# Fitting a minibinder to an archaeal PsbP domain

How can a small helical protein cover an oily surface with charges scattered around it? Burying hydrocarbon is usually favorable, but taking water away from a charged group is costly unless it finds a partner. This site poses both problems, with leucine, valine, methionine and tyrosine lying close to lysine and glutamate. It belongs to a PsbP C-terminal domain-containing protein from a Candidatus Bathyarchaeota archaeon.

Target sequence: MFETLKIHGIEIKYPEEWVIHPIIKLERLRGELGFSLNKQDATPKLILSWKPLDQSKRKYGSAEEQAEATIKIMQKDGSLKSLEVVTHEKIEINGHNAVLYNIKVTLYKPALIMIKPKFIVKTVKFAMLFCEESDRSITIYSETEESDEKKDLFKEILSSLICHQPKTLNI

Starting binder, 69 residues: MTDEEKIEKLYEELLELLKRYNIKVNEETKAIVRDYIERIGPDVIGDDPFDAFPAFPILRMRLRELSKQ

The predicted pose of the binder on its target:
């Protein structure tokens, strides 16, 4: 079963058993939420993040350019053994052009005395979009050690995203 | 603000952010964070420490694994 988060005109559905953790103060133009499996393990299964659109546009002409810069930052980490873009899709979410990446990240496990290097493999999925209507750049991000459930929970959650409320509602 | 002041502010804010992700902050993690910021922080972060999406996923993964030891 899914619950619905509603905050500042953003809506997203998530599994009802997940716990929501504010990462920073949740304001209309800036916020970040982590979703974890339970209170004992606050490691986020999913992160919902938003920031002022003009901050993103000062550096990037599109959400695609922002996503490419994000991947470049990931690639600069010295503990990274490899980063493989498994899929890269242009999609539409709530009437907005968005990009969706599925990447496989291999990290050197931190082991000071190991003769053989050991690795940690993570699946990272993220989507980015620019929402002109709400003046926000919105990102949904997930990381797991297992990549290969037959159900694509990330895409199901992502497809539920509402970036802004229609102008005809409100005030 | 000088570049040095921006870097120090980013370091302090990143350490605080890592605590919110329940990542242990000790001398080892501080050194890793300092090295990371010195390498790529000024090139891609700009003037706002939270301009980076979402706070440094590879660094978080690395530090989380280290805290399991």
């Amino acid at each position: 079963m899914f619950e619905t988060l509603k905050i500042h005109g953003i809506e997203i559905k998530y599994p009802e058993e997940w716990v929501i953790h504010p990462i920073i103060k949740l304001e209309r133009l800036r916020g970040e939420l982590g979703f974890s499996l339970n209170k004992q393990d606050a490691t986020p299964k999913l992160i919902l993040s938003w920031k002022p659109l003009d901050q993103s546009k000062r550096k990037y002409g599109s959400a695609e350019e922002q996503a490419e810069a994000t991947i470049k930052i990931m690639q600069k980490d010295g503990s990274l053994k490899s980063l493989e873009v498994v899929t890269h899709e242009k999609i539409e979410i709530n009437g907005h052009n968005a990009v969706l990446y599925n990447i496989k990240v291999t990290l050197y496990k931190p082991a000071l005395i190991m003769i053989k290097p050991k690795f940690i493999v993570k699946t990272v999925k993220f989507a980015m979009l620019f929402c002109e209507e709400s003046d926000r750049s919105i990102t949904i991000y997930s990381e797991t050690e297992e990549s290969d459930e037959k159900k694509d929970l990330f895409k199901e959650i992502l497809s539920s995203l509402i970036c802004h409320q229609p102008k005809t509602l409100n005030i | 603000m000088t570049d040095e002041e921006k870097i120090e502010k980013l370091y302090e804010e990143l350490l605080e952010l890592l605590k919110r992700y329940n990542i242990k902050v000790n001398e080892e993690t501080k050194a890793i964070v300092r090295d990371y910021i010195e390498r790529i922080g000024p090139d891609v972060i700009g003037d706002d420490p939270f301009d980076a999406f979402p706070a440094f996923p590879i660094l978080r993964m690395r530090l989380r694994e280290l805290s399991k030891q």

All structures here are computed, and every binding effect is a prediction drawn from them. Each mutant is built on the best design so far, called the reference, and compared with it. Residues are the binder's unless marked as the target's.

## Helices 1 and 3

Does Y21F/P57M make the binder stick better? No, predicted binding stays roughly where it was. In helix 1, Y21 lies against target I23 and I47 and hydrogen-bonds to target E32. Phenylalanine lacks that hydroxyl and, in a shifted pose, meets target D41 and A42 instead. In helix 3, M57 keeps proline's contacts with target M74 and Y141 and adds target V124. A loss and a gain may be cancelling, and the reference stands.

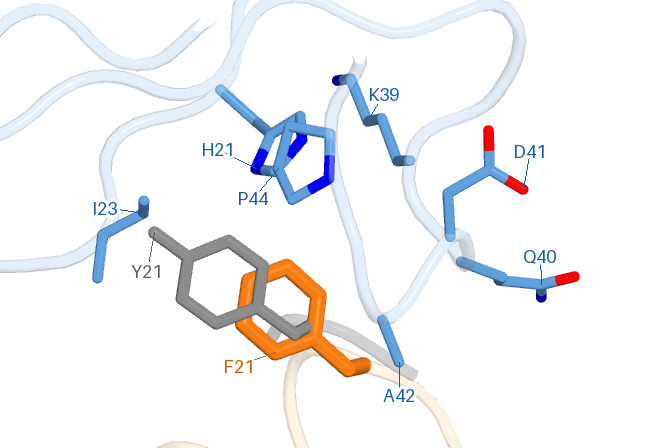
Y21F near target I23, D41 and A42, with the old binder laid onto the new pose; the old side chain is gray, the new one orange and the target's residues blue. Each close-up shows one of several predicted models, with close polar atoms joined by dashes; only those that persist from model to model count as bonds in the text.

What does R20W do to predicted binding? Nothing. Tryptophan still rests on target I23 but loses arginine's hydrogen bond to that residue's backbone, and neighboring Y21 loses its original partners. These contacts seem replaceable here, but the mutation offers no advantage and is set aside.

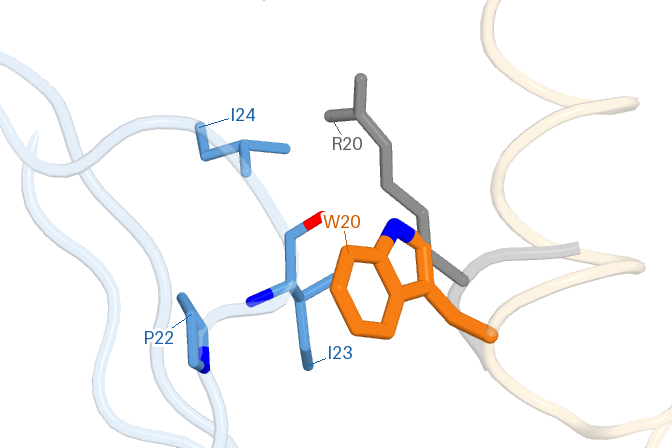
R20W beside target P22, I23 and I24.

Is R62L a better binder than the reference? No, they are predicted to be on par. R62, in helix 3, lies across target S79 and P110, while leucine touches only the proline. The positive charge appears dispensable, and arginine stays for now.

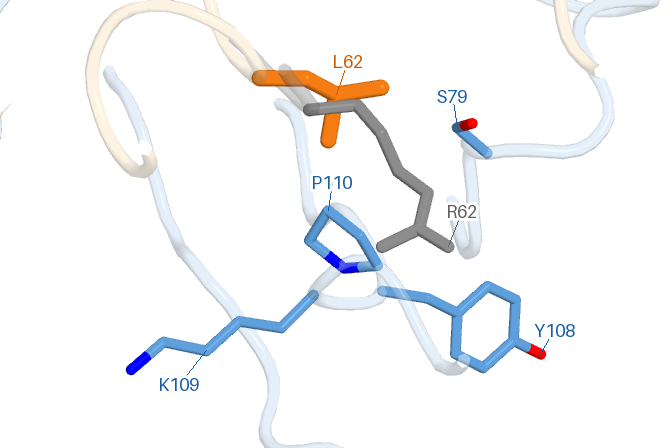
R62L near target S79, Y108 and P110.

## Helix 3 and its surroundings

Would P57S loosen the binder's grip? No, the modelled grip tightens greatly, and this mutant becomes the reference. Serine gives up target M74 but stays against target Y141 and hydrogen-bonds to it. P54 now meets target M74, and F50 gains target G31 and E32. Replacing proline also restores a backbone NH, which may help the helix settle, although proline's removal brought no net gain in Y21F/P57M.

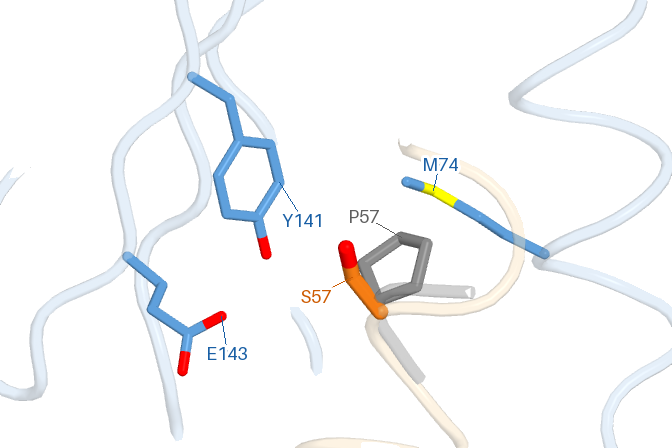
P57S with target M74, Y141 and E143.

Does L66A bind better or worse than the reference? Much worse, by prediction. Near the end of helix 3, leucine covers target P110, which alanine cannot steadily reach. New salt bridges elsewhere do not compensate, suggesting that this nonpolar contact holds down the helix end. L66 stays.

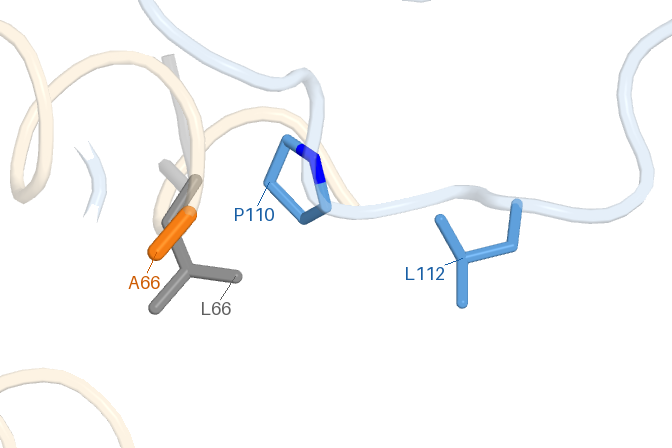
L66A near target P110 and L112.

Is S57E likely to gain or lose affinity? It is likely to lose a great deal, so serine remains. Glutamate touches target I47 and Y141, but the hydrogen bond is gone and its negative charge sits near target E32 and E143. Repulsion among these acids is the probable cause.

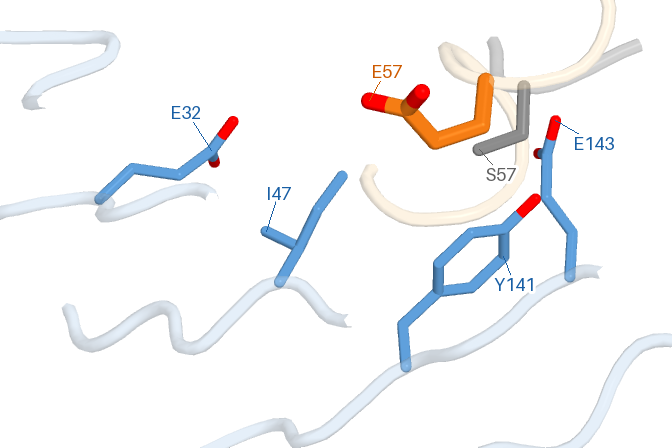
S57E among target E32, I47, Y141 and E143.

Does A55F help the binder stick? No, it makes predicted binding far worse and is dropped. Alanine and phenylalanine both touch target I73, so the ring finds no new partner, while Y36 loses target D77 and P54 loses target M74. The extra bulk may wedge the surfaces apart.

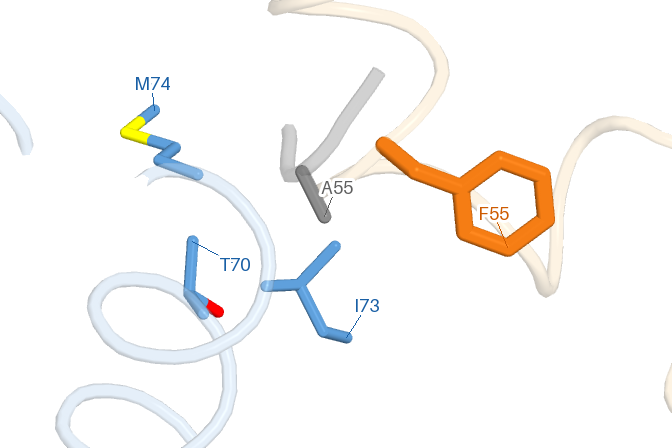
A55F facing target T70, I73 and M74.

What verdict describes the predicted effect of S57F? Decline, and a steep one. The ring reaches target M74, V124 and Y141, but serine's hydrogen bond disappears, Y21 leaves target E32 and I47, and F50 leaves target R30. A rigid ring may fit here only by displacing other parts of the binder. S57 is kept.

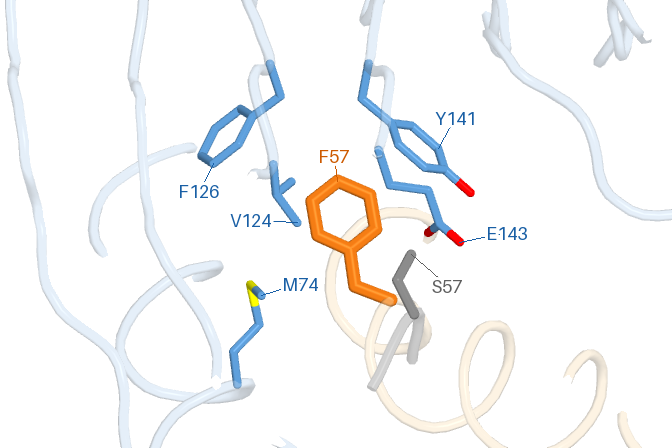
S57F with target M74, V124, F126, Y141 and E143.

Is E28W the better binder when set against the reference? No, it is predicted to be poorer and is discarded. Neither side chain at this helix 2 position touches the target consistently. P54 loses target M74, but the contacts do not show why.

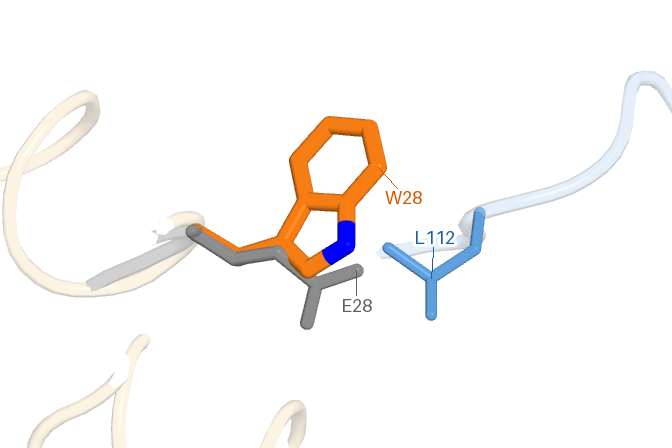
E28W and target L112.

Would Y21N/S57F lose grip on the target? Yes, the modelled grip loosens sharply, and neither mutation is kept. Asparagine only grazes the region around target I23, giving up tyrosine's contact with target I47 and its bond to target E32. F57 again meets target M74, V124 and Y141. Since S57F does badly alone, the cost of Y21N cannot be judged.

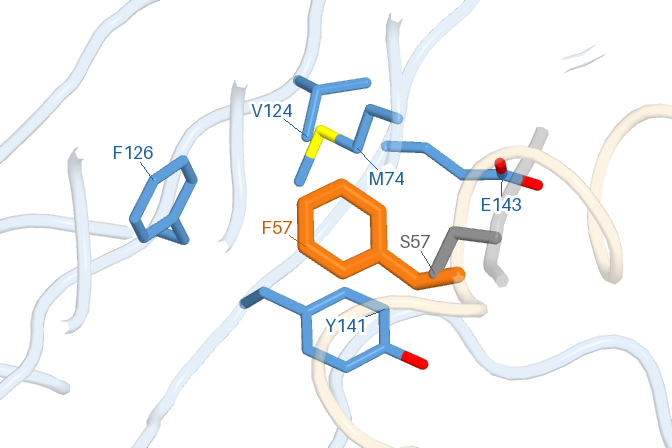
S57F within Y21N/S57F, near target M74, V124 and Y141.

Does Y36Q/E65F/L66F bind better or worse? Predicted binding drops heavily, and the reference stands. Before the change, Y36 in helix 2 leans on target D77, E65 on target P110 and I120, and L66 on target P110. Afterwards the binder cannot be placed reliably. Adjacent rings might crowd the target's proline loop, but no single mutation can be blamed.

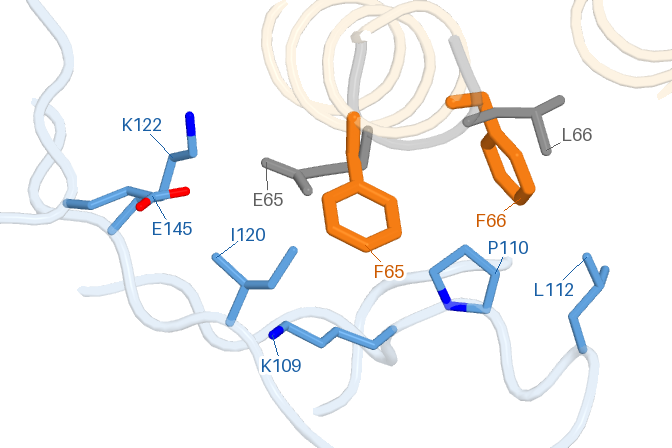
E65F and L66F near target P110, L112, I120 and K122.

## The start of helix 3 and the preceding loop

Should we expect A52I to gain or lose affinity? It is expected to gain, and it becomes the reference. Neither alanine nor isoleucine has a lasting target contact at this early position in helix 3. Salt bridges form from D43, D47 and D51 to target K76, K59 and K51 respectively, while I40 and V44 lose contacts. The benefit is presumably indirect, perhaps through the binder's own packing.

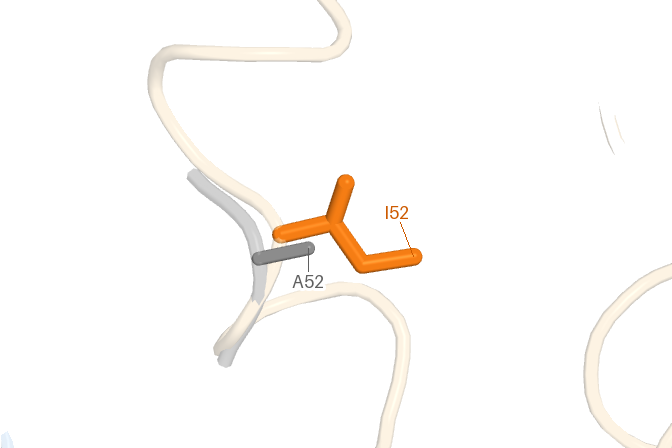
A52I, with no target residue close enough to be drawn.

Does G46S/S57M make the binder stick better? Yes, predicted binding improves, and both mutations carry forward. In the loop, S46 brushes target K59, where glycine had no regular partner. S57 by now only touches target Y141, whereas methionine spans target M74, V124 and Y141. Phenylalanine reached the same residues, so methionine's flexibility may be what lets it fit, though G46S could share the credit.

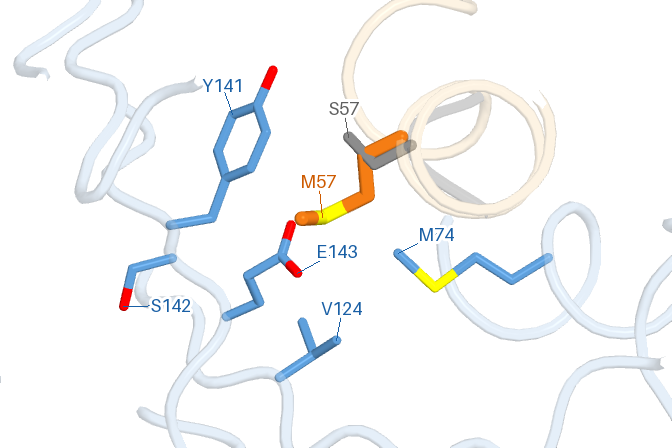
S57M with target M74, V124, Y141 and E143.

What is the predicted consequence of A55I? Decline, by a wide margin, so alanine stays. Although larger, isoleucine fails to keep alanine's contact with target I73, and I40 loses that residue too. As with phenylalanine, there seems to be too little room.

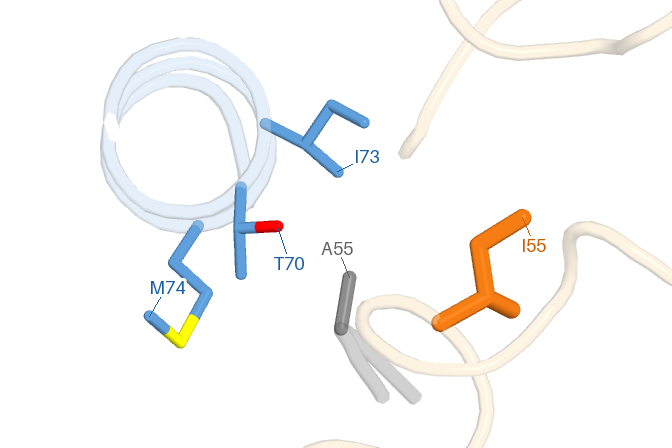
A55I facing target T70, I73 and M74.

## Helix 3 and the loops around the site

Is R62Y/R64V/S67A a better binder than the reference? Yes, it is predicted to be better and takes over that role. R62 touches target S79 and hydrogen-bonds to the backbone of target Y108, while tyrosine lies across target S79, Y108 and P110. V64 trades arginine's hydrogen bond with target T43 for contact with target A42. Position 67 stays clear of the target, though alanine generally favors a helix. Broader coverage by tyrosine, which leucine did not offer, may help, but the three effects cannot be separated.

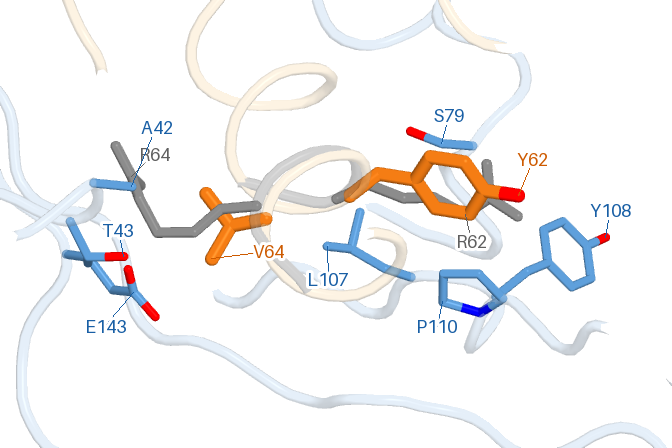
R62Y and R64V with target A42, T43, S79, Y108 and P110.

Would N22K/Q69S weaken the grip? No, the modelled grip stays about the same, and the reference is unchanged. In the loop after helix 1, lysine preserves asparagine's hydrogen bond to the backbone of target K39. At the binder's tip, serine loses glutamine's contact and hydrogen bond with target P110, which suggests that they contribute little.

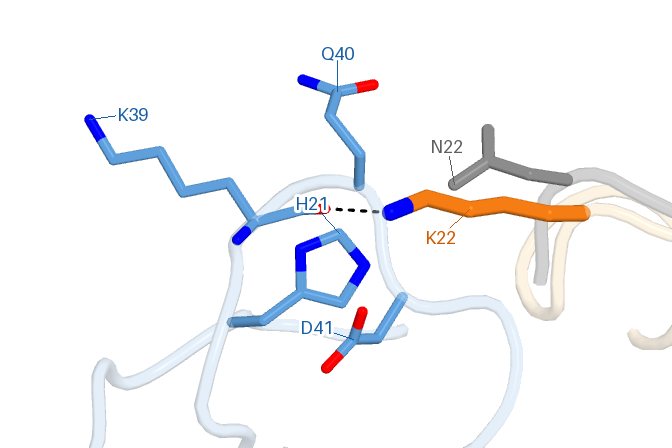
N22K near target H21, K39, Q40 and D41.

Does A55V bind better or worse? Far worse, according to the prediction, so alanine remains. Valine still touches target I73, but I40 loses both that residue and its backbone hydrogen bond to target K76. Even a modest enlargement appears to disturb this close fit.

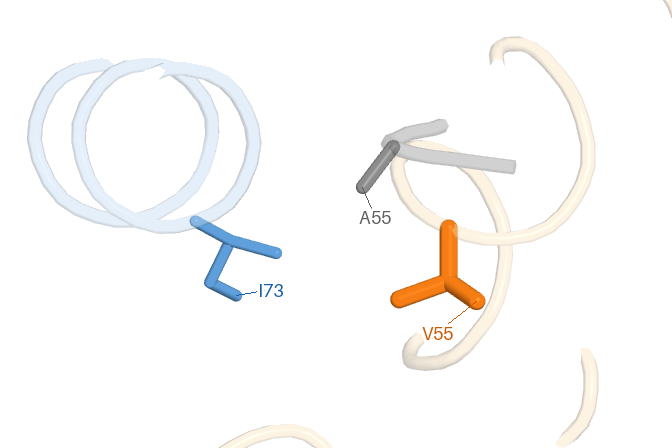
A55V beside target I73, with the old binder laid onto the new pose.

Is N22T/I23R/I58L likely to gain or lose affinity? A large loss is likely, and the mutant is not kept. T22 loses the hydrogen bond to target K39, and R23 gives up isoleucine's faint contact with target A42. In helix 3, L58 keeps target M74 and D77 but no longer reaches target V105. Either the altered loop or leucine's different branching could be responsible.

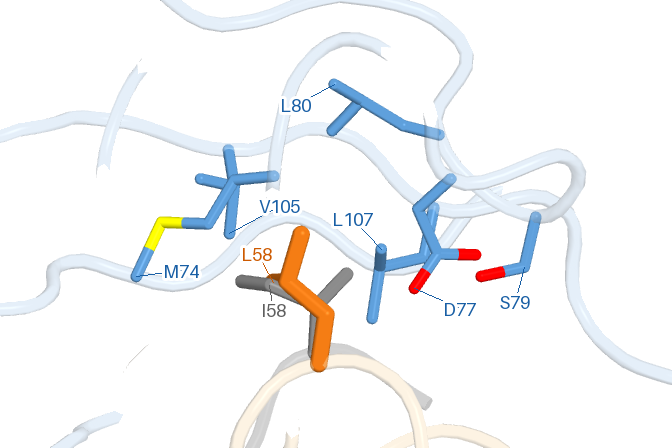
I58L with target M74, D77, V105 and L107.

## What the target asks of a binder

The best design overall carries G46S/A52I/P57M/R62Y/R64V/S67A. It is predicted to bind far better than the starting binder, with a confidently modelled interface.

Final binder: MTDEEKIEKLYEELLELLKRYNIKVNEETKAIVRDYIERIGPDVISDDPFDIFPAFMILRMYLVELAKQ

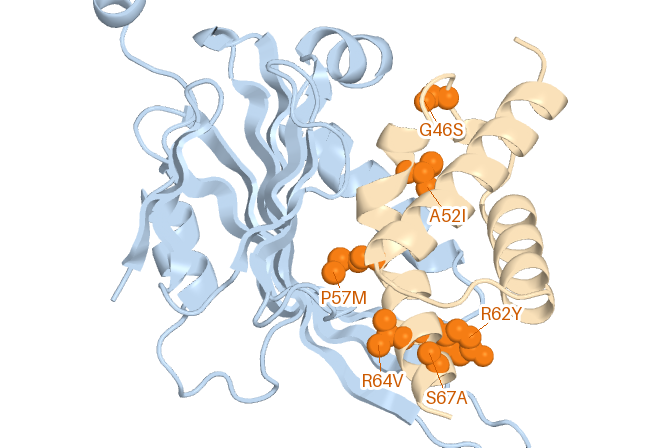
The whole final complex, with the target pale blue, the binder pale orange and side chains that differ from the start as orange spheres.

The predictions favor an interface carried by helix 3. Position 55 should stay as small as alanine against target I73. Position 57 suits serine beside target Y141 or, together with S46, a flexible methionine that also reaches target M74 and V124. Position 66 needs a nonpolar side chain long enough to cover target P110, as leucine does. I58 against target V105, Y62 along target Y108 and P110, and V64 against target A42 are worth keeping, though each was tested only in combination. Isoleucine is favored at 52 despite lying away from the target.

At the edges, the best design sets F50 against target I24 and W50, and pairs D48 and D51 with target R30 and K51. Positions 20 and 69 appear more forgiving. The predictions argue against enlarging 55, placing an acid or phenylalanine at 57, trimming 66 to alanine, and putting tryptophan at 28.